Problems in Binding a Mixed-Charge Surface: An Antibody Fv Against an Actinomycete Cyclase-Family Protein

The target is a polyketide cyclase/dehydrase/lipid transport protein from Actinomycetes, and the binder is an antibody Fv, a VH paired with a VL. The chemical problem is a crowded one: acids, arginines, small polar serines and oily side chains share one patch, so a binder must match charge in some places and bury grease in others, often within a few residues. Every structure here is modelled, and every verdict on binding is a prediction read from the modelled interface, not a laboratory measurement.

Target sequence: MRSVVVCGPRGDEDVWDRYVRPARWPEWSPQIRSVDYPAETLAASTSGIVHGPAGLRVEFEVLDVVEQAAVRSWSWSVSAAGLRMHLRHTVEAAGTGTKTGLTVSGFAPAVLGYLPIARLALHRLVS

Starting VH and VL: VH: EVQLQQSGAELVKPGASVKLSCTASGFTDKSYQIHWVKQRPEQGLEWIGRISLLFGIIRYDPKFQGKATITADTSSNSAYLQVSSLTSEDTAVYYCARLDIKTNAMDYWGQGTSVTVSS VL: DIQMTQTTSSLSASLGDRVTISCRASQDISKLLNWYQQKPDGTVKLLIYYASKLQSGVPSRFSGSGSGTDYSLTISNLEQEDVATYFCQQGYNKVVTFGGGTKLEIK

Modelled complex:
């Protein structure tokens, strides 16, 4: 299990919107080209597919989305080529900007390989 | 050809258990869910539960918790539904259905298995 | 649990008619609603997903609409093959529920 915290100037309502609208994921995540997902916003117990560079295909299932709290959060399970990870994202206000958290667990090589990409993506998310 | 083949009709006594099978063929990956749905004679559809083969997540409607057991065997592309302590209320057609993760809808259904519980 | 209500249990219409089948959820389900057709022989087919998106291979005379708690399935230019029972189904929470069904007959 590994955790990352990133702070930035972008307002927390927009950061949250960037998270819960999969169509917006390519705006801030460098590994995401498109997302197959039927809904505009994430709902618990729904599934989809992330498409990345070089034919990367990541299946996912949304586990929880908690919007009615001071710290908003969502979690999901992902799989690429059978390598599974569980991710939990948090968003809270920090002054006029945002403090984001990410906790990643799962197959250790996949987690360790993902962390540098995750830090870059979170920096872009809150900038 | 994509299809879900279900096991044949069952005539069973009250108090027994039955295990129904659902075998997928023609699917190129295993990233789908198998759902089980009950339909009593001249009644509507009632969701029992599902299994996600990719993530190993099993969920039940609380009404079926302890009554139904869902399992799967990925090596044979099969899912199973066991219904225990059978009563006349369990007389129904039982469907399996694949949930497509792109649409989040049950896009392929098996032909149904008729279970009759009679004394 | 989210209750799904189809207030019309049976409906009779003529060939070529436009019919609308209603479905109401007990809470907002954010368009995570699917429509299924069950033929008299028991075969079940997906028609519409995410309230309004037409499943591949389904004739364009089928359409869906709605948001929040209120949804509908519309069949335009009714054909004999449309004799079936139609179910809505919510996928918003961890427990899936179906509407009670609407049986469509040709008079």
């Amino acid at each position: 299990m590994r955790s990352v915290v990133v702070c930035g100037p972008r307002g927390d309502e927009d950061v949250w919107d960037r998270y819960v609208r999969p169509a917006r994921w390519p705006e801030w995540s460098p590994q995401i080209r498109s997302v197959d997902y039927p809904a505009e916003t994430l709902a618990a117990s729904t599934s989809g597919i992330v498409h990345g560079p070089a034919g990367l295909r990541v299946e996912f299932e949304v586990l929880d989305v908690v919007e009615q709290a001071a710290v908003r959060s969502w979690s999901w399970s992902v799989s690429a080529a059978g390598l599974r990870m569980h991710l939990r994202h948090t968003v809270e206000a920090a002054g006029t900007g945002t403090k984001t958290g990410l906790t990643v667990s799962g197959f250790a090589p996949a987690v360790l390989g993902y962390l540098p990409i995750a830090r870059l993506a979170l920096h872009r998310l809150v900038s | 050809e994509v299809q879900l083949q279900q096991s044949g009709a069952e005539l069973v006594k009250p108090g027994a258990s039955v295990k129904l099978s659902c075998t997928a063929s023609g699917f190129t990956d295993k990233s789908y869910q198998i759902h089980w749905v009950k339909q009593r004679p001249e009644q509507g559809l009632e969701w029992i539960g599902r299994i996600s083969l990719l993530f190993g997540i099993i969920r039940y409607d609380p009404k079926f918790q302890g009554k139904a057991t869902i399992t799967a065997d990925t090596s044979s592309n099969s899912a199973y539904l066991q219904v225990s302590s059978l009563t006349s209320e369990d007389t129904a057609v039982y469907y399996c259905a694949r949930l497509d993760i792109k649409t989040n809808a049950m896009d392929y259904w098996g032909q149904g298995t008729s279970v009759t519980v009679s004394s | 649990d989210i209750q799904m209500t189809q207030t019309t249990s049976s409906l009779s219409a003529s060939l070529g008619d436009r019919v609308t089948i209603s479905c109401r959820a007990s809470q907002d389900i954010s368009k995570l609603l699917n429509w299924y057709q069950q033929k008299p022989d028991g075969t079940v087919k997906l028609l519409i997903y995410y309230a309004s998106k037409l499943q591949s291979g389904v004739p364009s005379r089928f359409s869906g609409s709605g948001s929040g708690t209120d949804y509908s399935l519309t069949i335009s230019n009714l054909e004999q093959e449309d004799v079936a029972t139609y179910f809505c189904q919510q996928g918003y929470n961890k427990v899936v529920t179906f509407g009670g069904g609407t049986k469509l007959e040709i008079k």

Numbering runs sequentially along each chain. On the target, strands carry S45, S47, I49, R57, E59, F60, E61, L63, D64, V78, S79 and R84, while loops carry P38, A39, E40, A43 and A44. In the starting design, VH R50 pairs with target E61 and VL K94 with target D64, both as salt bridges. VH F55 lies across target F60, V78 and their neighbours. Each mutant below is compared with the current lead, which at first is this starting design.

1. Problem. True or false: the VH S31D mutant would outperform the current lead in predicted binding to the target.
Solution. False; it is predicted to fall far behind, and the lead stays. S31, in CDR-H1, rests against target E59. D31 forms a salt bridge with target R57 but also brings a negative charge close to E59. Repulsion between the two acids probably outweighs the new pairing. VH N104 also loses its hydrogen bond to the backbone of target S47.

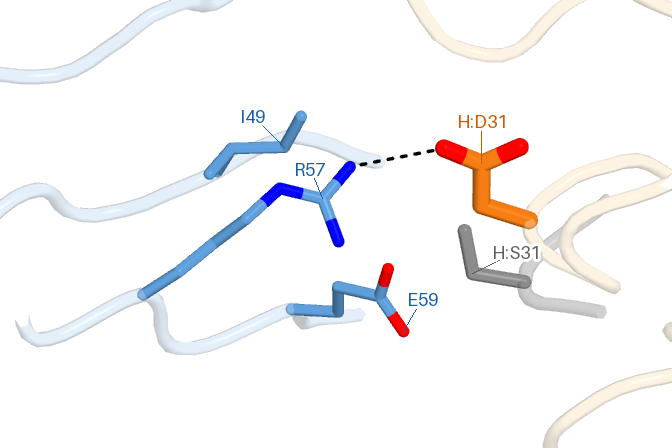
VH S31D in close-up, old side chain gray, new one orange, with target I49, R57 and E59 in blue. Each close-up shows one of several predicted models, with close polar atoms joined by dashes; the description keeps to bonds found in a majority of the models.

2. Problem. Explain how VH L54P changes predicted binding to the target.
Solution. It erodes it badly, by prediction, so the lead is unchanged. L54, in CDR-H2, packs against target E59 and S79, and its backbone hydrogen-bonds to target R84. The mutant's modelled placement is too uncertain to compare contacts. One plausible reason is that proline's smaller side chain fills this spot less well than leucine's.

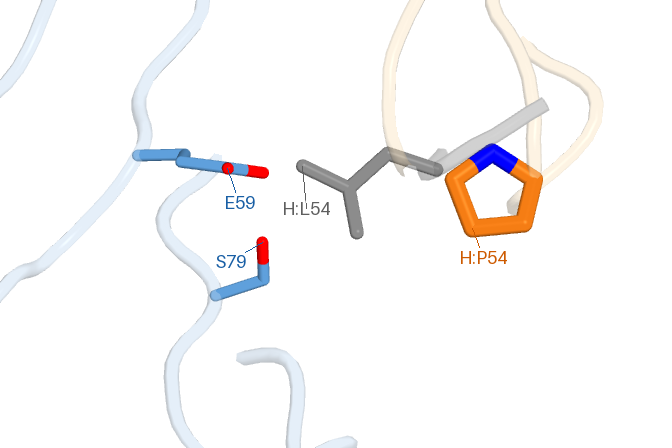
VH L54P in close-up, with target E59 and S79.

3. Problem. Does VL N93G undermine what the current lead already does well against the target?
Solution. Yes, the prediction is that it undermines it, by a clear margin, and the lead is kept. N93, in CDR-L3, only grazes target S45, and G93 only grazes target A44. The larger shifts are in VH: S31 and I101 lose their packing against target E59, and K102 loses target I49, while S52 and R59 gain hydrogen bonds to target E61 and S45. The change at position 93 itself does not explain the result.

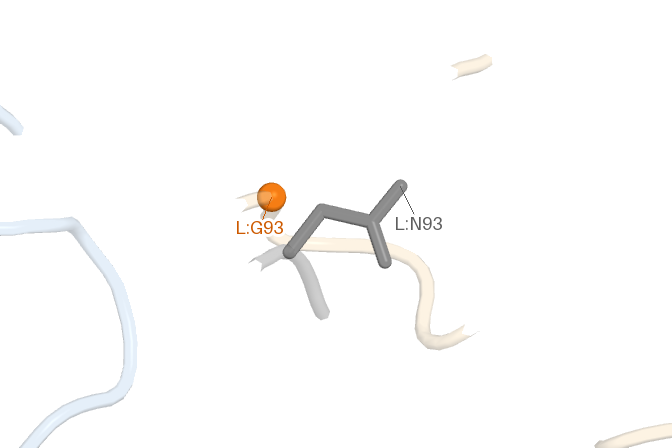
VL N93G in close-up; no target residue is close enough to be drawn.

4. Problem. True or false: the VL Y92D mutant would outperform the current lead in predicted binding.
Solution. False; the two are predicted to tie, and the lead is retained. Y92, in CDR-L3, packs against target A43, whereas D92 makes only glancing contact with target A43 and A44. VH R59 gains a hydrogen bond to target S45. The aromatic ring's contact with one small alanine is probably worth little here.

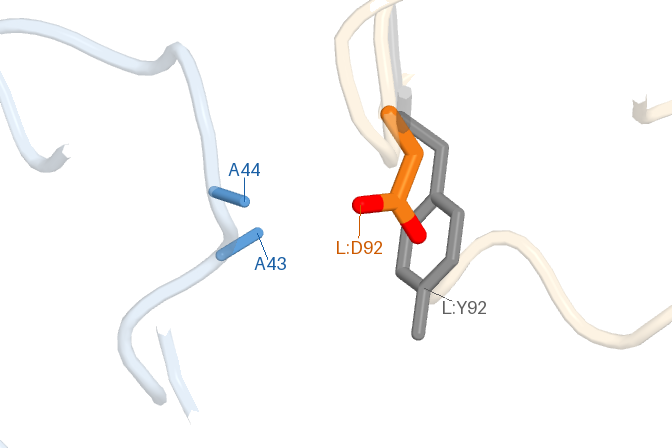
VL Y92D in close-up, with target A43 and A44.

5. Problem. Explain how VH I101N changes predicted binding to the target.
Solution. It is expected to weaken it severely, so the lead stands. I101, in CDR-H3, packs against target S47, I49 and E59; N101 keeps only S47. New contacts appear in CDR-H2, including hydrogen bonds from R50 to target S45 and from S52 to target E61, without rescuing the mutant. Polar asparagine is likely a poor stand-in for isoleucine's oily surface.

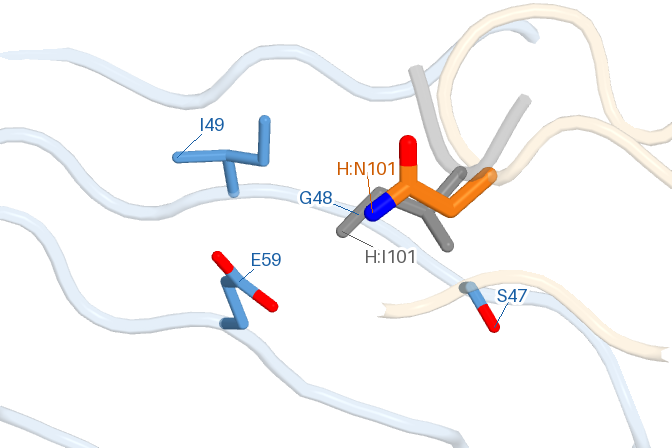
VH I101N in close-up, with target S47, G48, I49 and E59.

6. Problem. Do VH S31Y and VH Q33H, made together, undermine what the current lead already does well?
Solution. No, they are predicted to build on it, and this double mutant becomes the current lead. Both changes sit in CDR-H1. Y31 reaches target I49 as well as E59, and H33 hydrogen-bonds to target S47, where Q33 had only slight contact with S47 and E61. In CDR-H2, S52, R59 and the backbone of F55 gain hydrogen bonds to target E61, S45 and R84. Larger and more polar contacts may both help, but this pair cannot say which change matters more.

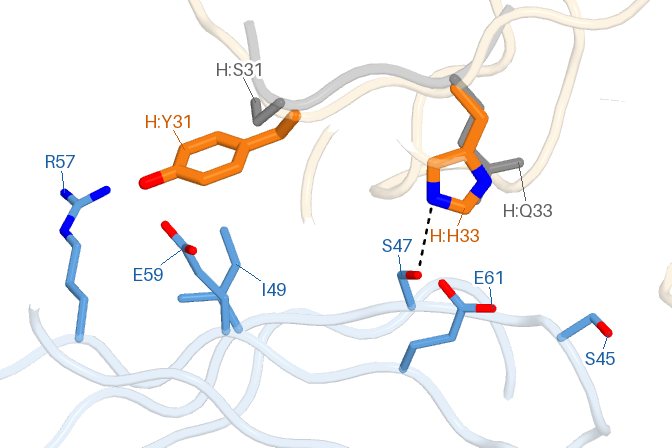
VH S31Y and Q33H in close-up, the old binder laid onto the new pose, with target S45, S47, I49, R57, E59 and E61.

7. Problem. True or false: the VL K94T mutant would outperform the current lead in predicted binding.
Solution. False; it is predicted to underperform by a wide margin, and the lead holds. K94, in CDR-L3, forms a salt bridge with target D64 and packs against target A44. T94 gives up both for a hydrogen bond to target S45, while VH R59 loses its own bond to S45. Uncharged threonine cannot replace lysine's charge opposite an acid, the likeliest reason for the drop.

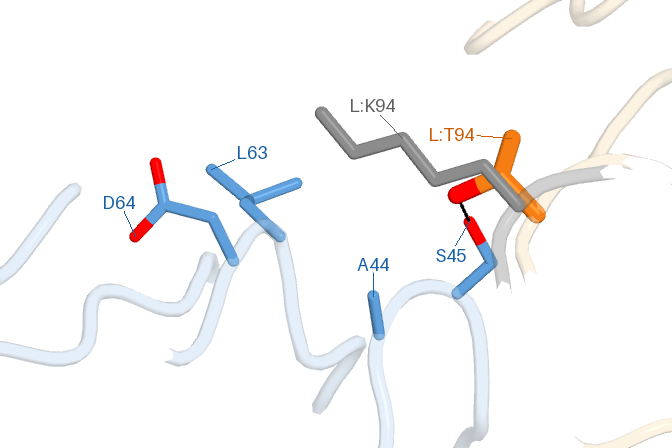
VL K94T in close-up, with target A44, S45, L63 and D64.

8. Problem. Explain how VL K31Y changes predicted binding to the target.
Solution. It erodes it heavily, by prediction, and the lead is not replaced. K31, in CDR-L1, has no lasting contact with the target, and Y31 cannot be placed reliably in the model. The contacts therefore leave this result unexplained.

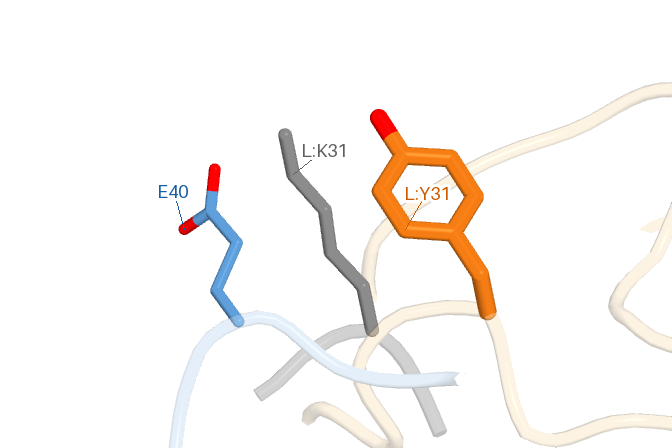
VL K31Y in close-up, with target E40.

9. Problem. Does VH Y31L undermine what the current lead already does well?
Solution. No, it is predicted to build on it, and the leucine mutant becomes the current lead. In CDR-H1, L31 packs against the same target residues as Y31, I49 and E59. VH R50 adds a hydrogen bond to target S45. Evidently an aromatic ring is not required here in the model; a smaller oily side chain seems to suffice, though the contacts do not show why it does better.

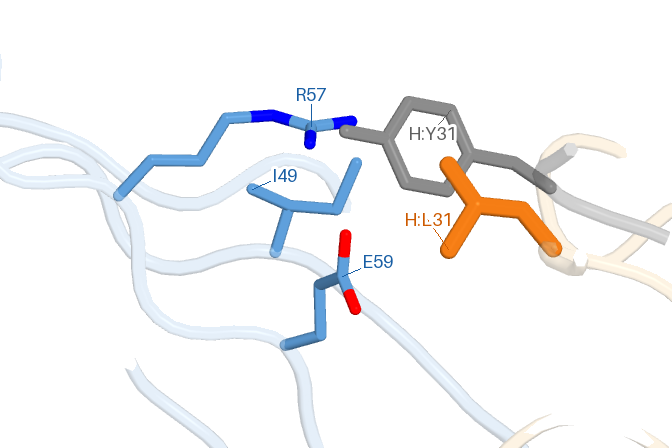
VH Y31L in close-up, with target I49, R57 and E59.

10. Problem. True or false: the VH L31R mutant would outperform the current lead in predicted binding.
Solution. False; it is predicted to do far worse, leaving the lead in place. L31 packs against target I49 and E59. R31 keeps E59 but leaves I49 and crowds target R57, another positive charge. That repulsion is a likely cost. VH R50 and S52 also lose hydrogen bonds to target S45 and E61, although R59 gains a salt bridge with E61.

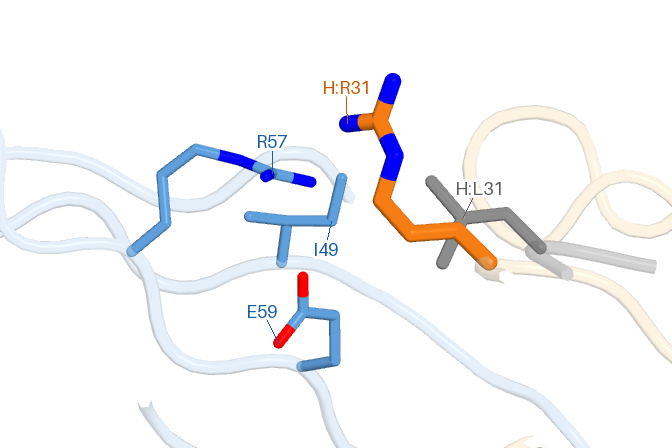
VH L31R in close-up, with target I49, R57 and E59.

11. Problem. Explain how VH L53P changes predicted binding to the target.
Solution. It improves it, by prediction, and this mutant is now the current lead. Position 53, in CDR-H2, has no lasting target contact as leucine or as proline, so any benefit must be indirect. Elsewhere, VH D29 gains a salt bridge with target R57, though it also sits near the like-charged E59, and VH L31 now packs against target S47. VL Y92 loses target A43. How the proline brings this about is not clear from the contacts.

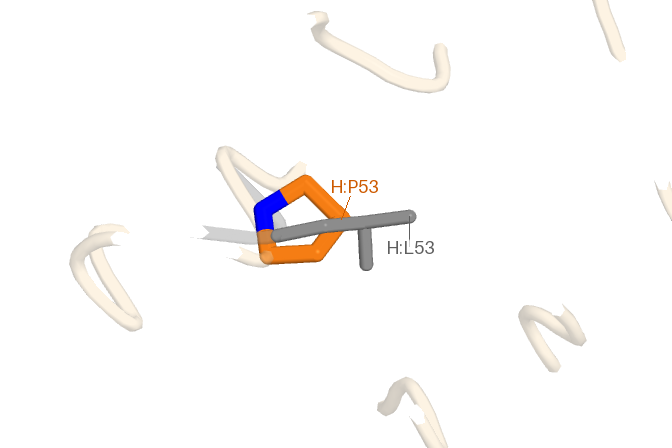
VH L53P in close-up; no target residue is close enough to be drawn.

12. Problem. Does VH R50L undermine what the current lead already does well?
Solution. Yes, the model predicts severe damage, and the lead remains. R50, in CDR-H2, forms a salt bridge with target E61 and a hydrogen bond to target S45. L50 has no lasting contact. VH R59 takes up a salt bridge with E61, but H33 and S52 lose their hydrogen bonds to target S47 and E61. Leucine has no charge to offer an acid, which probably accounts for much of the loss.

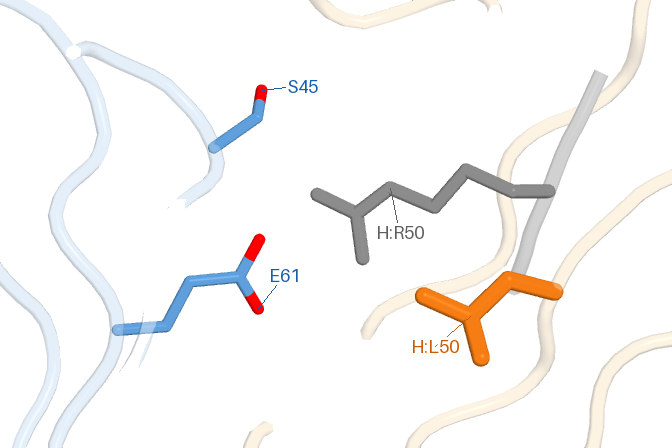
VH R50L in close-up, with target S45 and E61.

13. Problem. True or false: the VH L31S mutant would outperform the current lead in predicted binding.
Solution. False; a large loss is predicted, and the lead is kept. L31 packs against target S47 and E59. S31 instead hydrogen-bonds to target R57 and E59, and VH I57 loses its packing against target L63. The new polar contacts apparently do not make up for leucine's larger, oily surface.

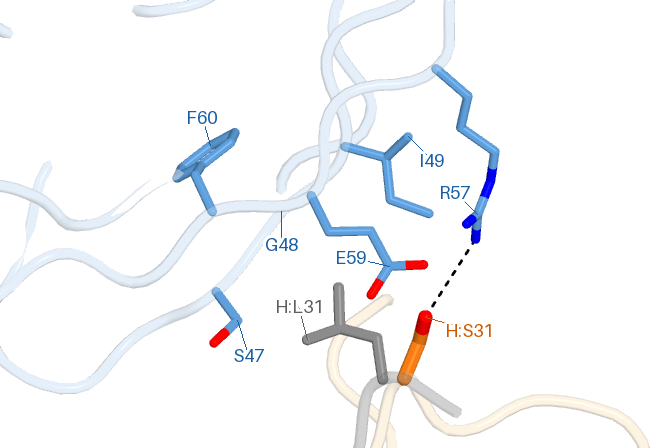
VH L31S in close-up, with target S47, G48, I49, R57, E59 and F60.

14. Problem. Explain how VL Y50L changes predicted binding to the target.
Solution. It leaves it about as it was, by prediction, so the lead does not change. Y50, in CDR-L2, packs against target A39, and its side chain hydrogen-bonds to the backbone of target E40. L50 only brushes target P38, and VH R50 loses its hydrogen bond to target S45. Since a tie survives these losses, the tyrosine's contacts probably contribute little.

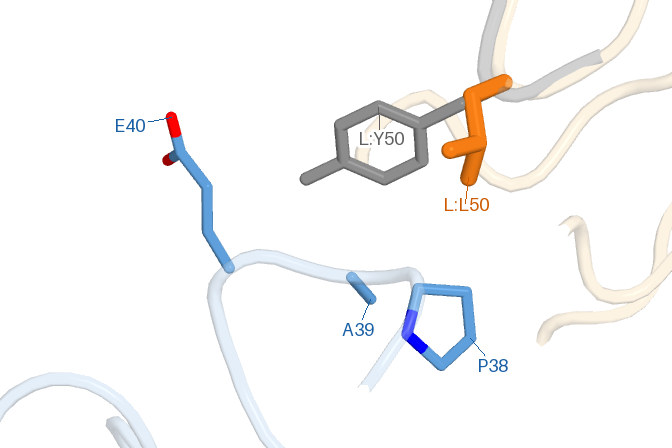
VL Y50L in close-up, with target P38, A39 and E40.

15. Problem. Does VH H33L undermine what the current lead already does well?
Solution. Yes, it is predicted to undermine it greatly, and the lead stays. H33, in CDR-H1, hydrogen-bonds to target S47. The position of L33 is not reliably modelled, so its contacts cannot be read. Leucine's side chain cannot form that hydrogen bond, a likely part of the loss.

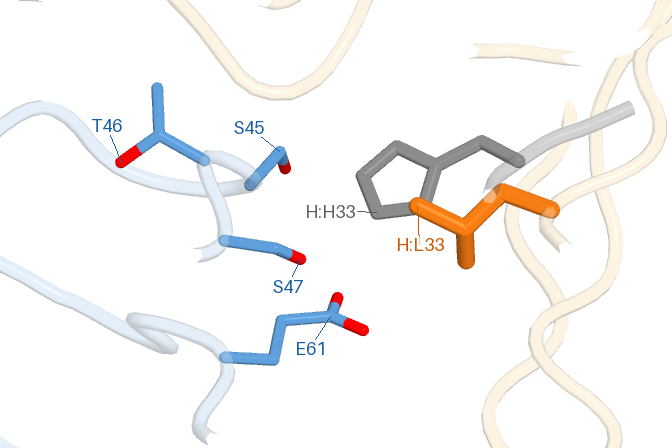
VH H33L in close-up, with target S45, T46, S47 and E61.

16. Problem. True or false: the mutant carrying both VH F55L and VH I57R would outperform the current lead in predicted binding.
Solution. False; it is predicted to fall far short, and the lead is unchanged. Both residues are in CDR-H2. F55 packs against a broad stretch of target from E59 to E61, S77 to S79 and R84, with a backbone hydrogen bond to R84. I57 packs against target E61 and L63. The mutant has no dependable pose. Losing aromatic bulk and placing charge near oily L63 could both hurt, but the pair cannot be separated.

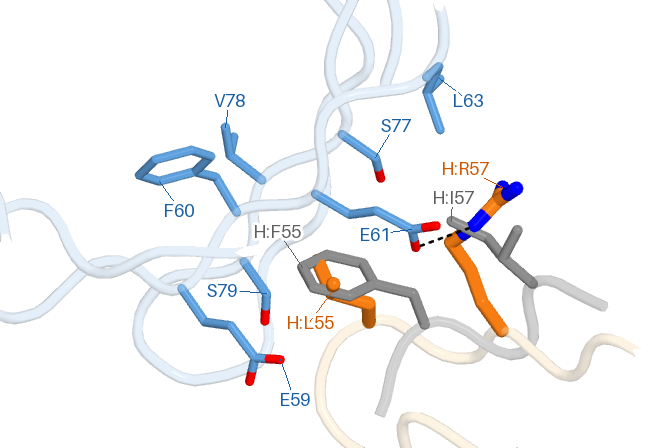
VH F55L and I57R in close-up, with target E59, F60, E61, L63, S77, V78 and S79.

The best design overall is the L53P mutant, which carries VH S31L, Q33H and L53P relative to the start. It is predicted to bind far better than the starting design.

Final VH and VL: VH: EVQLQQSGAELVKPGASVKLSCTASGFTDKLYHIHWVKQRPEQGLEWIGRISPLFGIIRYDPKFQGKATITADTSSNSAYLQVSSLTSEDTAVYYCARLDIKTNAMDYWGQGTSVTVSS VL: DIQMTQTTSSLSASLGDRVTISCRASQDISKLLNWYQQKPDGTVKLLIYYASKLQSGVPSRFSGSGSGTDYSLTISNLEQEDVATYFCQQGYNKVVTFGGGTKLEIK

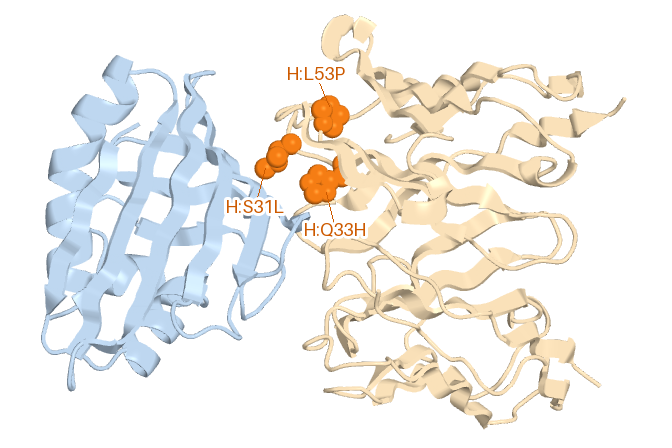
The whole final complex, target pale blue and binder pale orange, with the side chains that differ from the start as orange spheres.

What does this target want from a binder? The predictions favor positive charge at two anchors: arginine at VH 50, facing target E61, and lysine at VL 94, facing target D64. Neutral replacements at either do poorly. At VH 31, between target R57 and E59, they favor an oily side chain: leucine ranks above tyrosine and serine, and either charge is best avoided. VH 33 favors histidine over leucine near target S47; its advantage over glutamine is less certain, because that change came with another.

VH 101 favors isoleucine over asparagine, and VH 54 favors leucine over proline, yet proline is favored next door at VH 53, so the two positions should not be treated alike. VH F55 and I57 are best kept together until each is tested alone. In VL, keeping N93 and K31 is the safer choice, though the contacts do not say why, while positions 50 and 92 appear tolerant of the single changes tried.